Side-chain replacements in a minibinder against a DUF4365 domain-containing protein

The target is a bacterial DUF4365 domain-containing protein.

Target sequence: MMNVTQRMECLSTAYVQAVAAQAGFQVSRPPVDDDSVDGQFMGRAGRRPRLDFQIKATAQQAFIGADRITFPLSLKNYEDLRADCVVPRILIVLAMPENEAEWLAQSEAELILRRCAYWRSLAGEPATGNTTSVTVHIPRDRLFTPESLTDMMRRVEAEEPLWP

Starting binder sequence: GISAQAVFDEESDEYLVLVPGDSYAELERMARNERSRRGGLAFARYFYGDEVPANPTVTMTIDDDGEFAVVVISN

Here is the predicted structure of the unmutated complex.
């Protein structure tokens, strides 16, 4: 049986894939995760934009603030995600209920996966002297949705910055 | 439950449990407290199960940004 972390990872992957599918983008996964990339969004038209992502999840309310999500990244994740790359990278954090029973609700009418994901780019963020973790913040108005993903992919295609 | 965040650091092969505090003094008290170390280990085991070492080394420090007491769990 999967542990709690593995279940959260699977649910967050499902969330991202559902959003990408609704927006019309394919998602691929690398065979080896050596660069802090869990997957890549792929545009199927135009200049075929590509956007890499790392997905995290938290169910801990102290990290889900009114104005921002707080997440402590490992040093490896921080260094890999802040790098200047030809293919841009984003961090996505799924905020989940503390009660596991509320993570997914199913009826004949609907499947509800709770609750919401938020995104940011760390590209160009400064080097750190930290030895354990690097705390990052994502504003709560930066929802990861079919609409925001579509806008991000358009910016990638246009070679425009994703952040701020 | 406990308001903390558990993270696995691939480079150090360590589990980190980050526990927020209201002040640096509170963080220092947590870092010296054996109950906090035991609680952090239990928290990591809840989330990571049998991936956490059976007989780990468990230490505690304050994160470099001064926001969390950090329970560090390693082989």
């Amino acid at each position: 049986m999967m542990n709690v972390t593995q279940r959260m990872e699977c649910l967050s992957t499902a969330y991202v894939q559902a959003v990408a599918a609704q927006a019309g983008f394919q998602v691929s996964r690398p065979p080896v995760d050596d660069d802090s990339v869990d997957g890549q969004f792929m545009g199927r038209a135009g200049r075929r934009p590509r956007l890499d992502f790392q997905i995290k999840a938290t169910a801990q309310q102290a990290f889900i603030g009114a104005d921002r999500i707080t997440f402590p990244l490992s040093l490896k994740n921080y260094e890999d995600l802040r790098a200047d790359c030809v293919v841009p990278r984003i961090l996505i954090v799924l905020a989940m209920p503390e009660n596991e029973a509320e993570w997914l609700a199913q009826s004949e009418a609907e499947l509800i996966l709770r609750r919401c994901a938020y995104w940011r780019s760390l590209a160009g963020e400064p080097a750190t002297g930290n030895t354990t973790s690097v705390t990052v913040h994502i504003p709560r108005d930066r929802l990861f949705t079919p609409e925001s993903l579509t806008d991000m992919m358009r910016r990638v295609e246009a070679e425009e910055p994703l952040w701020p | 439950g406990i308001s903390a965040q558990a993270v696995f650091d691939e480079e150090s092969d360590e589990y980190l449990v980050l526990v927020p505090g209201d002040s640096y003094a509170e963080l220092e008290r947590m870092a010296r407290n054996e109950r906090s170390r035991r609680g952090g280990l239990a928290f990591a085991r809840y989330f990571y199960g049998d991936e956490v070492p059976a007989n780990p080394t468990v230490t505690m420090t304050i994160d470099d940004d001064g926001e969390f007491a950090v329970v560090v769990i390693s082989n």

All structures, and all gains, losses and ties in binding, are computed rather than measured.

(1) With p.Gly1Arg and p.Gly49Ser in the binder, interaction with the target is predicted to be disfavoured relative to the starting design, which remains the running best. Both glycines lie in loops: Gly1 has no lasting contact, and Gly49 only grazes target Asn3. The mutant cannot be placed reliably on the target, so its contacts offer no explanation.

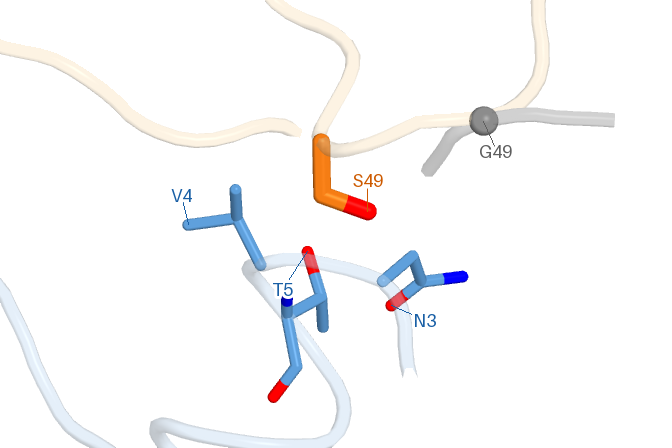
p.Gly49Ser overlaid on the earlier pose, with the old residue gray, the new side chain orange, and target Asn3, Val4 and Thr5 blue. The close-ups each come from a single predicted structure, whose polar contacts are dashed; the text follows the consensus of the predictions, so the two can differ.

(2) For p.Val7Asp with p.Asp65Ser, the computed binding verdict is unfavourable. Val7, on the binder's first strand, rests against target Pro72, while loop residue Asp65 hydrogen-bonds to target Asn130. No dependable bound arrangement emerges for the mutant. A charge beside the nonpolar proline ring could be costly, as could disturbing the loop's bond.

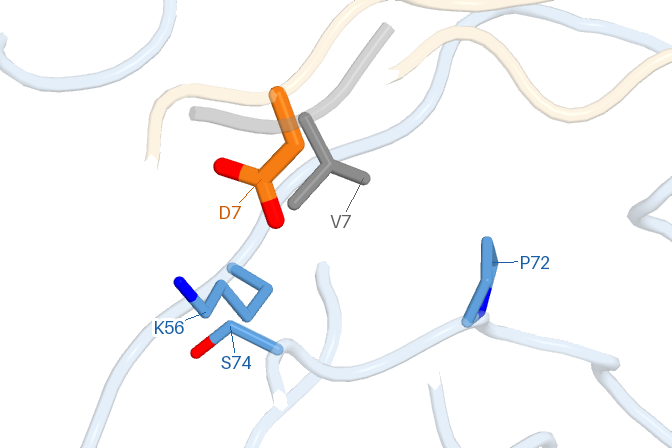
p.Val7Asp overlaid on the earlier pose, with target Lys56, Pro72 and Ser74.

(3) Relative to the running best, p.Phe43Ser with p.Glu67Met weakens the modelled association. Phe43, in the binder's second helix, lies against target Gln60, and loop residue Glu67 brushes target Thr135. The mutant's placement is uncertain. Losing the broad phenyl surface is a plausible cause, but the two effects cannot be separated.

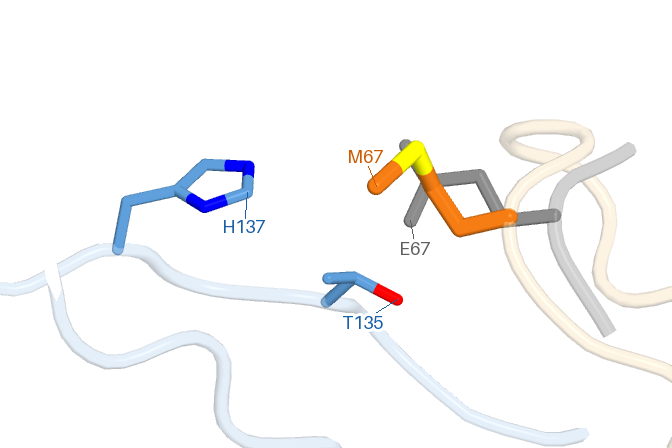
p.Glu67Met with target Thr135 and His137.

(4) With p.Glu11Tyr and p.Leu18Phe, predicted binding comes out stronger than for the running best, and both replacements are carried forward. Loop residue Glu11 meets target Lys76, whereas Tyr11 also reaches target Leu75. On the second strand, Phe18 keeps leucine's contact with target Pro72 and adds target Ser133. Binder Val7 also gains contact with target Phe71. The rings probably help by covering more surface, though their separate shares are unknown.

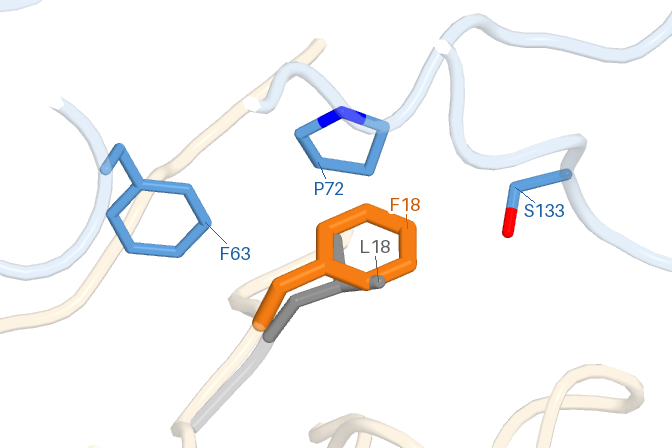
p.Leu18Phe with target Phe63, Pro72 and Ser133.

(5) Under p.Gln5Trp, interaction with the target is expected to be strongly disfavoured. Gln5, on the first strand, hydrogen-bonds to target Thr58 and nestles against target Phe63, Phe71 and Pro72. The mutant has no well-defined binding position, which suggests that a rigid indole is too bulky for this site despite its aromatic neighbours.

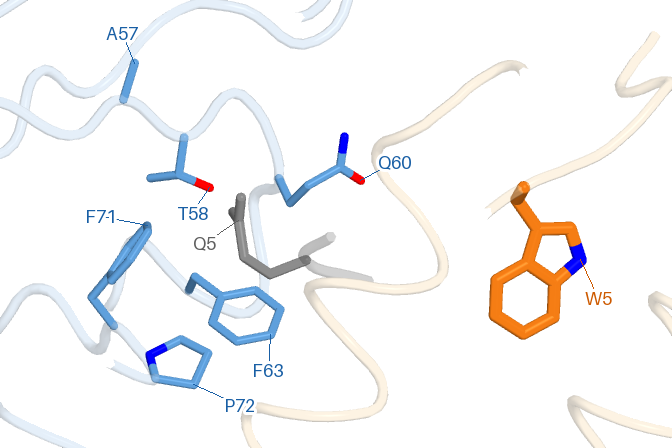
p.Gln5Trp overlaid on the earlier pose, with target Thr58, Phe63, Phe71 and Pro72.

(6) For p.Tyr11Asn, the predicted verdict is neutral, and the running best keeps tyrosine. The smaller loop residue still meets target Lys76 but gives up target Leu75. That contact therefore seems dispensable, hinting that Phe18 matters more than Tyr11 in mutant 4.

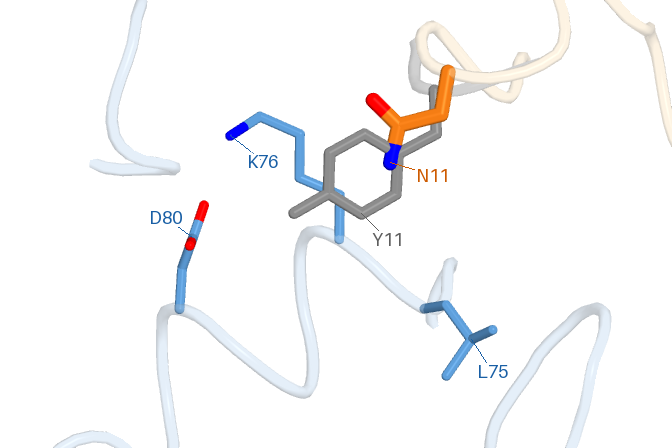
p.Tyr11Asn with target Leu75, Lys76 and Asp80.

(7) Compared with the running best, p.Phe18Trp with p.Glu51Gln weakens the predicted association. Strand residue Phe18 covers target Pro72 and Ser133, and loop residue Glu51 hydrogen-bonds to target Asn3 and Gln6. The mutant yields no trustworthy complex. Tryptophan may overfill its site, or the neutral amide may accept hydrogen bonds less well than the carboxylate.

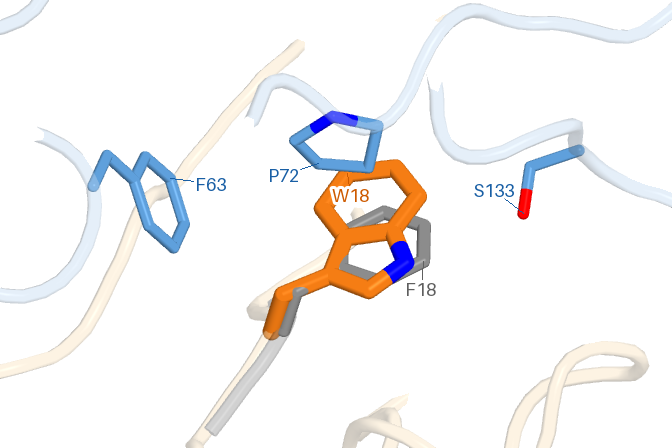
p.Phe18Trp with target Phe63, Pro72 and Ser133.

(8) With p.Tyr11Asp and p.Tyr46Arg, computed binding comes out about equal to the running best, and neither is kept. Asp11 retains target Lys76 but loses target Leu75. In the second helix, Tyr46 leans on target Val4 and hydrogen-bonds to target Glu100, whereas Arg46 scarcely reaches either. The lost contacts may be minor, or placing each new charge near an opposite one may compensate.

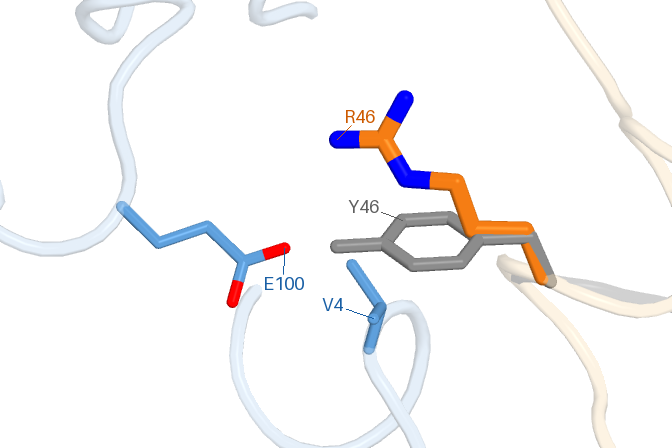
p.Tyr46Arg with target Val4 and Glu100.

(9) Under p.Val7Met, interaction is predicted to be favoured, and this mutant becomes the running best. Val7 sits against target Phe71, while Met7 lies along Pro72 and Ser74 of the same target strand. Binder Phe68 gains contact with target Pro72, and binder Glu51 loses its bond to target Gln6. A longer, flexible, nonpolar side chain appears to follow this surface better.

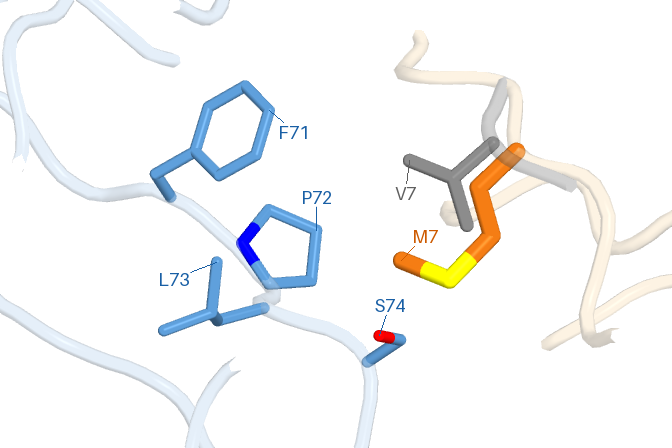
p.Val7Met with target Phe71, Pro72, Leu73 and Ser74.

(10) For p.Ala4Leu, the modelled verdict is strongly unfavourable. Loop residue Ala4 only skims target Gln60 and Phe63. Leu4 gains a backbone hydrogen bond to that glutamine, but binder Pro20 parts from target Phe63, and binder Phe47 and Tyr48 lose backbone bonds to target Val4 and Asn3, respectively. Such scattered losses suggest that the added bulk shifts the whole binder.

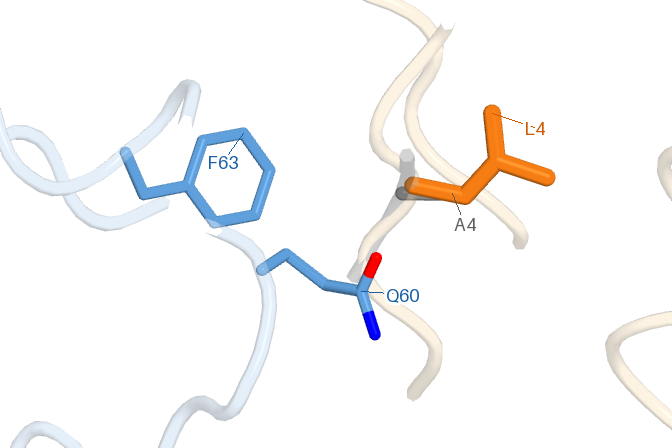
p.Ala4Leu with target Gln60 and Phe63.

(11) Relative to the running best, p.Phe47His leaves the predicted association essentially unaltered and is not adopted. At this position in the second helix, both residues make backbone hydrogen bonds with target Val4 and Thr5 and rest against that valine. Histidine loses the contact with target Met8, which apparently contributes little.

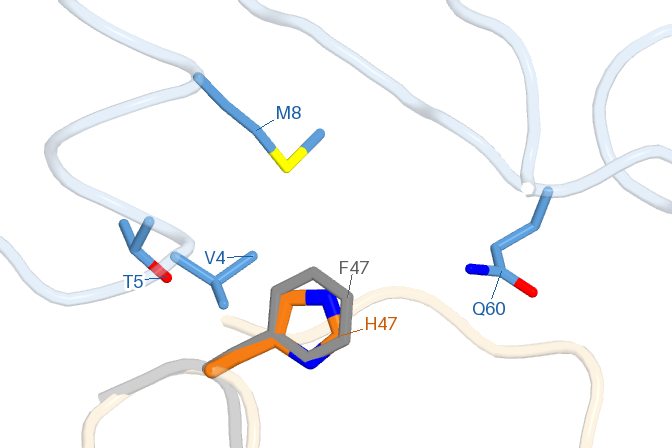
p.Phe47His with target Val4, Thr5, Met8 and Gln60.

(12) With p.Phe47Gln, predicted binding comes out far stronger than for the running best, and the replacement is carried forward. Gln47 gives up the ring's packing against target Val4 and Met8, preserves the backbone bonds, and adds a side-chain hydrogen bond to target Thr5. Binder Ser3 loses a bond to the backbone of target Ala62. The start of the target helix bearing Thr5 seems to reward a well-placed polar partner more than hydrophobic cover.

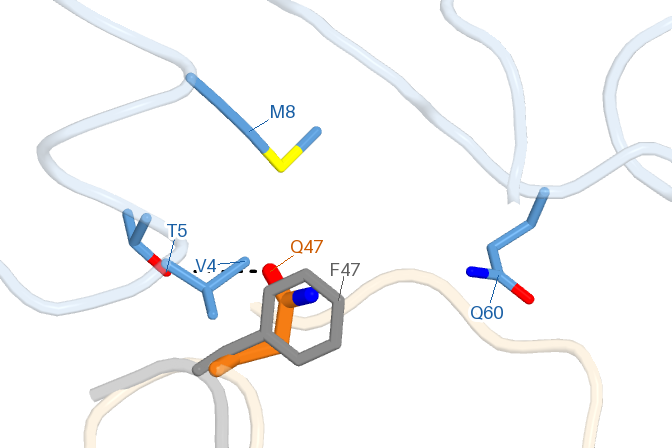
p.Phe47Gln with target Val4, Thr5, Met8 and Gln60.

(13) Under p.Gln5Asp and p.Asp63Lys, interaction is expected to be heavily disfavoured. Asp5 still bonds to target Thr58 and now engages target Gln60 and the backbone of target Ala59, but it abandons target Phe63, Phe71 and Pro72. Binder loop position 63 merely trades a faint contact with target Thr135 for one with Thr132. The likelier cause is that short, charged aspartate cannot reproduce glutamine's packing, although it is not tested alone.

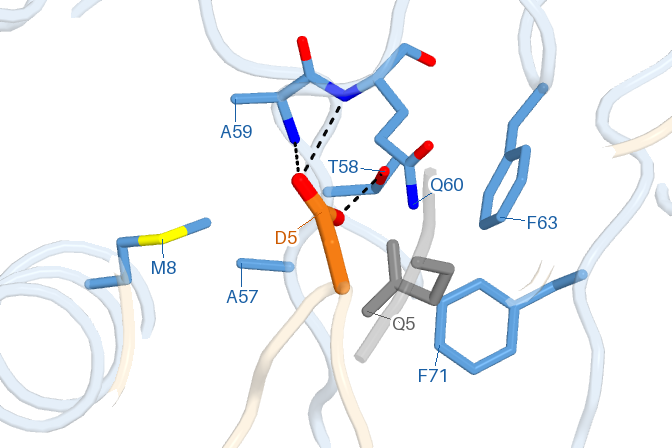
p.Gln5Asp with target Thr58, Ala59, Gln60, Phe63 and Phe71.

(14) For p.Thr61Arg, the computed verdict is neutral, and the running best is unchanged. Thr61, on the third strand, has no persistent contact, whereas arginine reaches far enough to hydrogen-bond to target Thr132. The bond may only repay the cost of ordering and partly desolvating a long side chain.

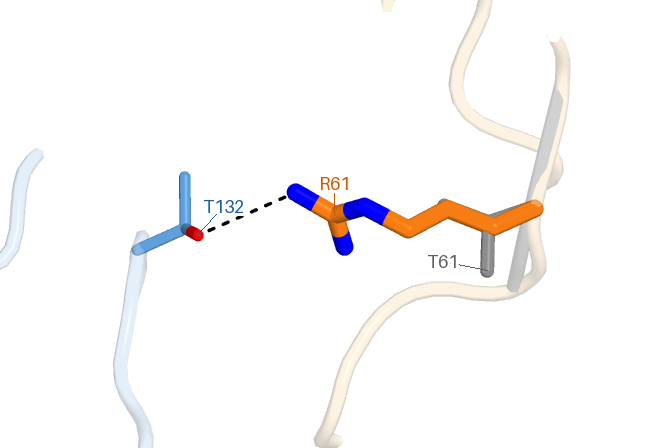
p.Thr61Arg with target Thr132.

(15) Against the running best, p.Ser3Thr weakens the modelled association. Loop residue Ser3 lightly touches target Gln60, Ala62, Phe63 and Glu98, and Thr3 stays near only Gln60 and Ala62. Branching may constrain the binder's amino-terminal segment, but contacts this faint do not account for the result.

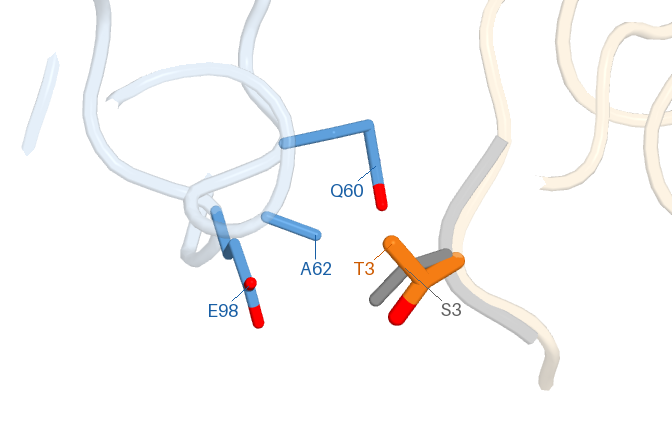
p.Ser3Thr with target Gln60, Ala62 and Glu98.

(16) With p.Gln47Glu, computed binding comes out weaker than for the running best. The backbone bonds to target Val4 and Thr5 survive, but the side-chain bond to that threonine disappears. Glutamate has nearly the same shape as glutamine, yet it is charged and cannot donate a hydrogen bond. This supports the inference that the amide underlies the gain in mutant 12.

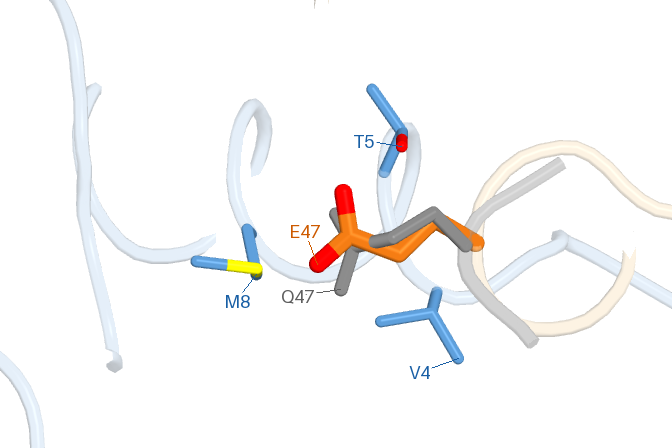
p.Gln47Glu with target Val4, Thr5 and Met8.

(17) Under p.Gln5Arg and p.Tyr46Arg, interaction is predicted to be sharply disfavoured. Arg5 keeps the packing against target Phe63, Phe71 and Pro72, but exchanges the bond to target Thr58 for one to the proline's backbone and brings positive charge near target Lys56. Arg46 loses target Glu100 and only grazes target Val4, while binder Gln47 settles against that valine and loses its side-chain bond to target Thr5. Since Arg46 is tolerated in mutant 8, suspicion falls on Arg5, although Arg46 may behave differently beside Gln47.

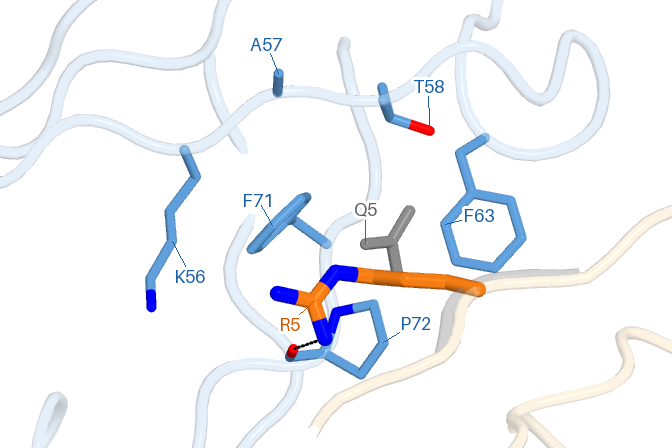
p.Gln5Arg with target Lys56, Thr58, Phe63, Phe71 and Pro72.

(18) For p.Asp9Pro with p.Asp64Asn, the predicted verdict is unfavourable. On the first strand, Pro9 loses aspartate's glancing contact with target Thr132. Loop residue Asn64 still meets target Asn130 and bonds to the backbone of target Thr131, but loses the bond to its side chain. Binder Glu10 gains contact with target Lys76. Either the missing bond or proline's poor fit in a strand could be responsible.

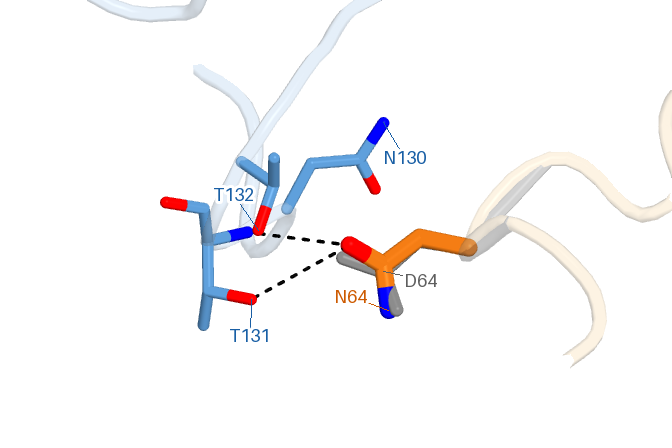
p.Asp64Asn with target Asn130, Thr131 and Thr132.

(19) Relative to the running best, p.Ser36Ile with p.Thr61Arg strengthens the predicted association, and both are kept. Position 36, in the second helix, has no stable target contact before or after. Arg61 again adds a bond to target Thr132, and binder Tyr11 loses contact with target Lys76. Because Arg61 alone is neutral in mutant 14, the gain appears to need Ile36, by itself or together with the arginine. The contacts do not explain how, though an effect on the binder's own fold is possible.

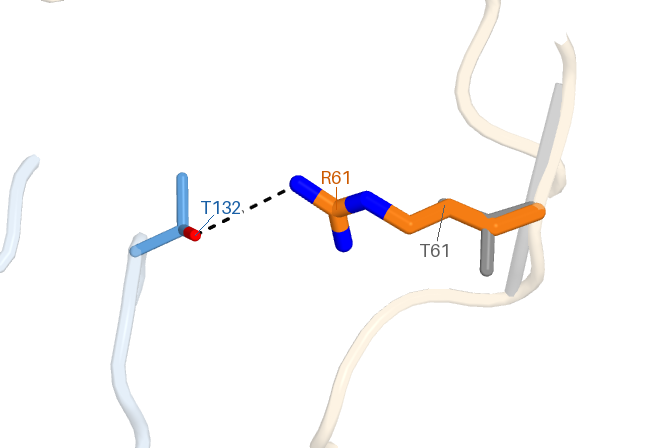
p.Thr61Arg shown beside target Thr132.

The best design overall is mutant 19, which carries p.Val7Met, p.Glu11Tyr, p.Leu18Phe, p.Ser36Ile, p.Phe47Gln and p.Thr61Arg. It is predicted to bind far better than the starting design, and its interface is modelled with confidence.

Final binder sequence: GISAQAMFDEYSDEYLVFVPGDSYAELERMARNERIRRGGLAFARYQYGDEVPANPTVTMRIDDDGEFAVVVISN

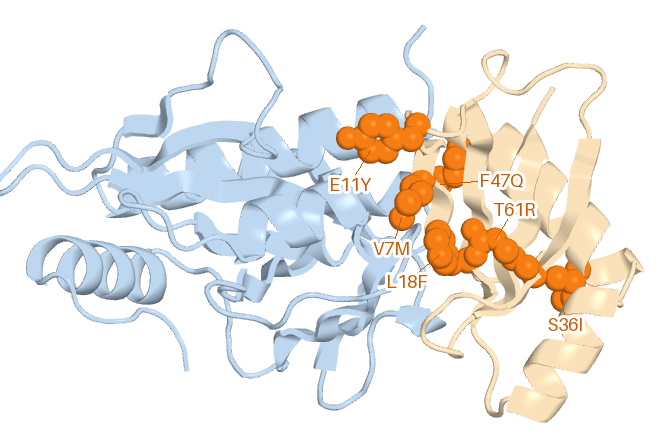
The whole final complex, with the target pale blue, the binder pale orange, and side chains that differ from the start as orange spheres.

The predictions favour a binder with glutamine at positions 5 and 47. Gln5 bonds to target Thr58 while fitting against target Phe63, Phe71 and Pro72, and every mutant with a bulky or charged residue there fares far worse. Gln47 adds a side-chain bond to target Thr5 that phenylalanine, histidine and glutamate do not supply.

Around target Phe63 and the target strand from Pro72 to Ser74, the preferred cover is nonpolar, provided by binder Met7, Phe18, Pro20 and Phe68. The target stretch from Asn130 to Thr135 takes hydrogen bonds from binder Arg61, Asp64 and Asp65, though none is shown to help on its own. Binder Phe43, Tyr46, Tyr48 and Glu51 provide further contacts, position 11 tolerates smaller polar residues, and Ile36 appears to help without touching the target.

The predictions argue against enlarging binder positions 3 and 4 and against a carboxylate at 47. Less certainly, because the evidence comes from paired replacements, they also discourage aspartate at 7, proline at 9, tryptophan at 18 and serine at 43.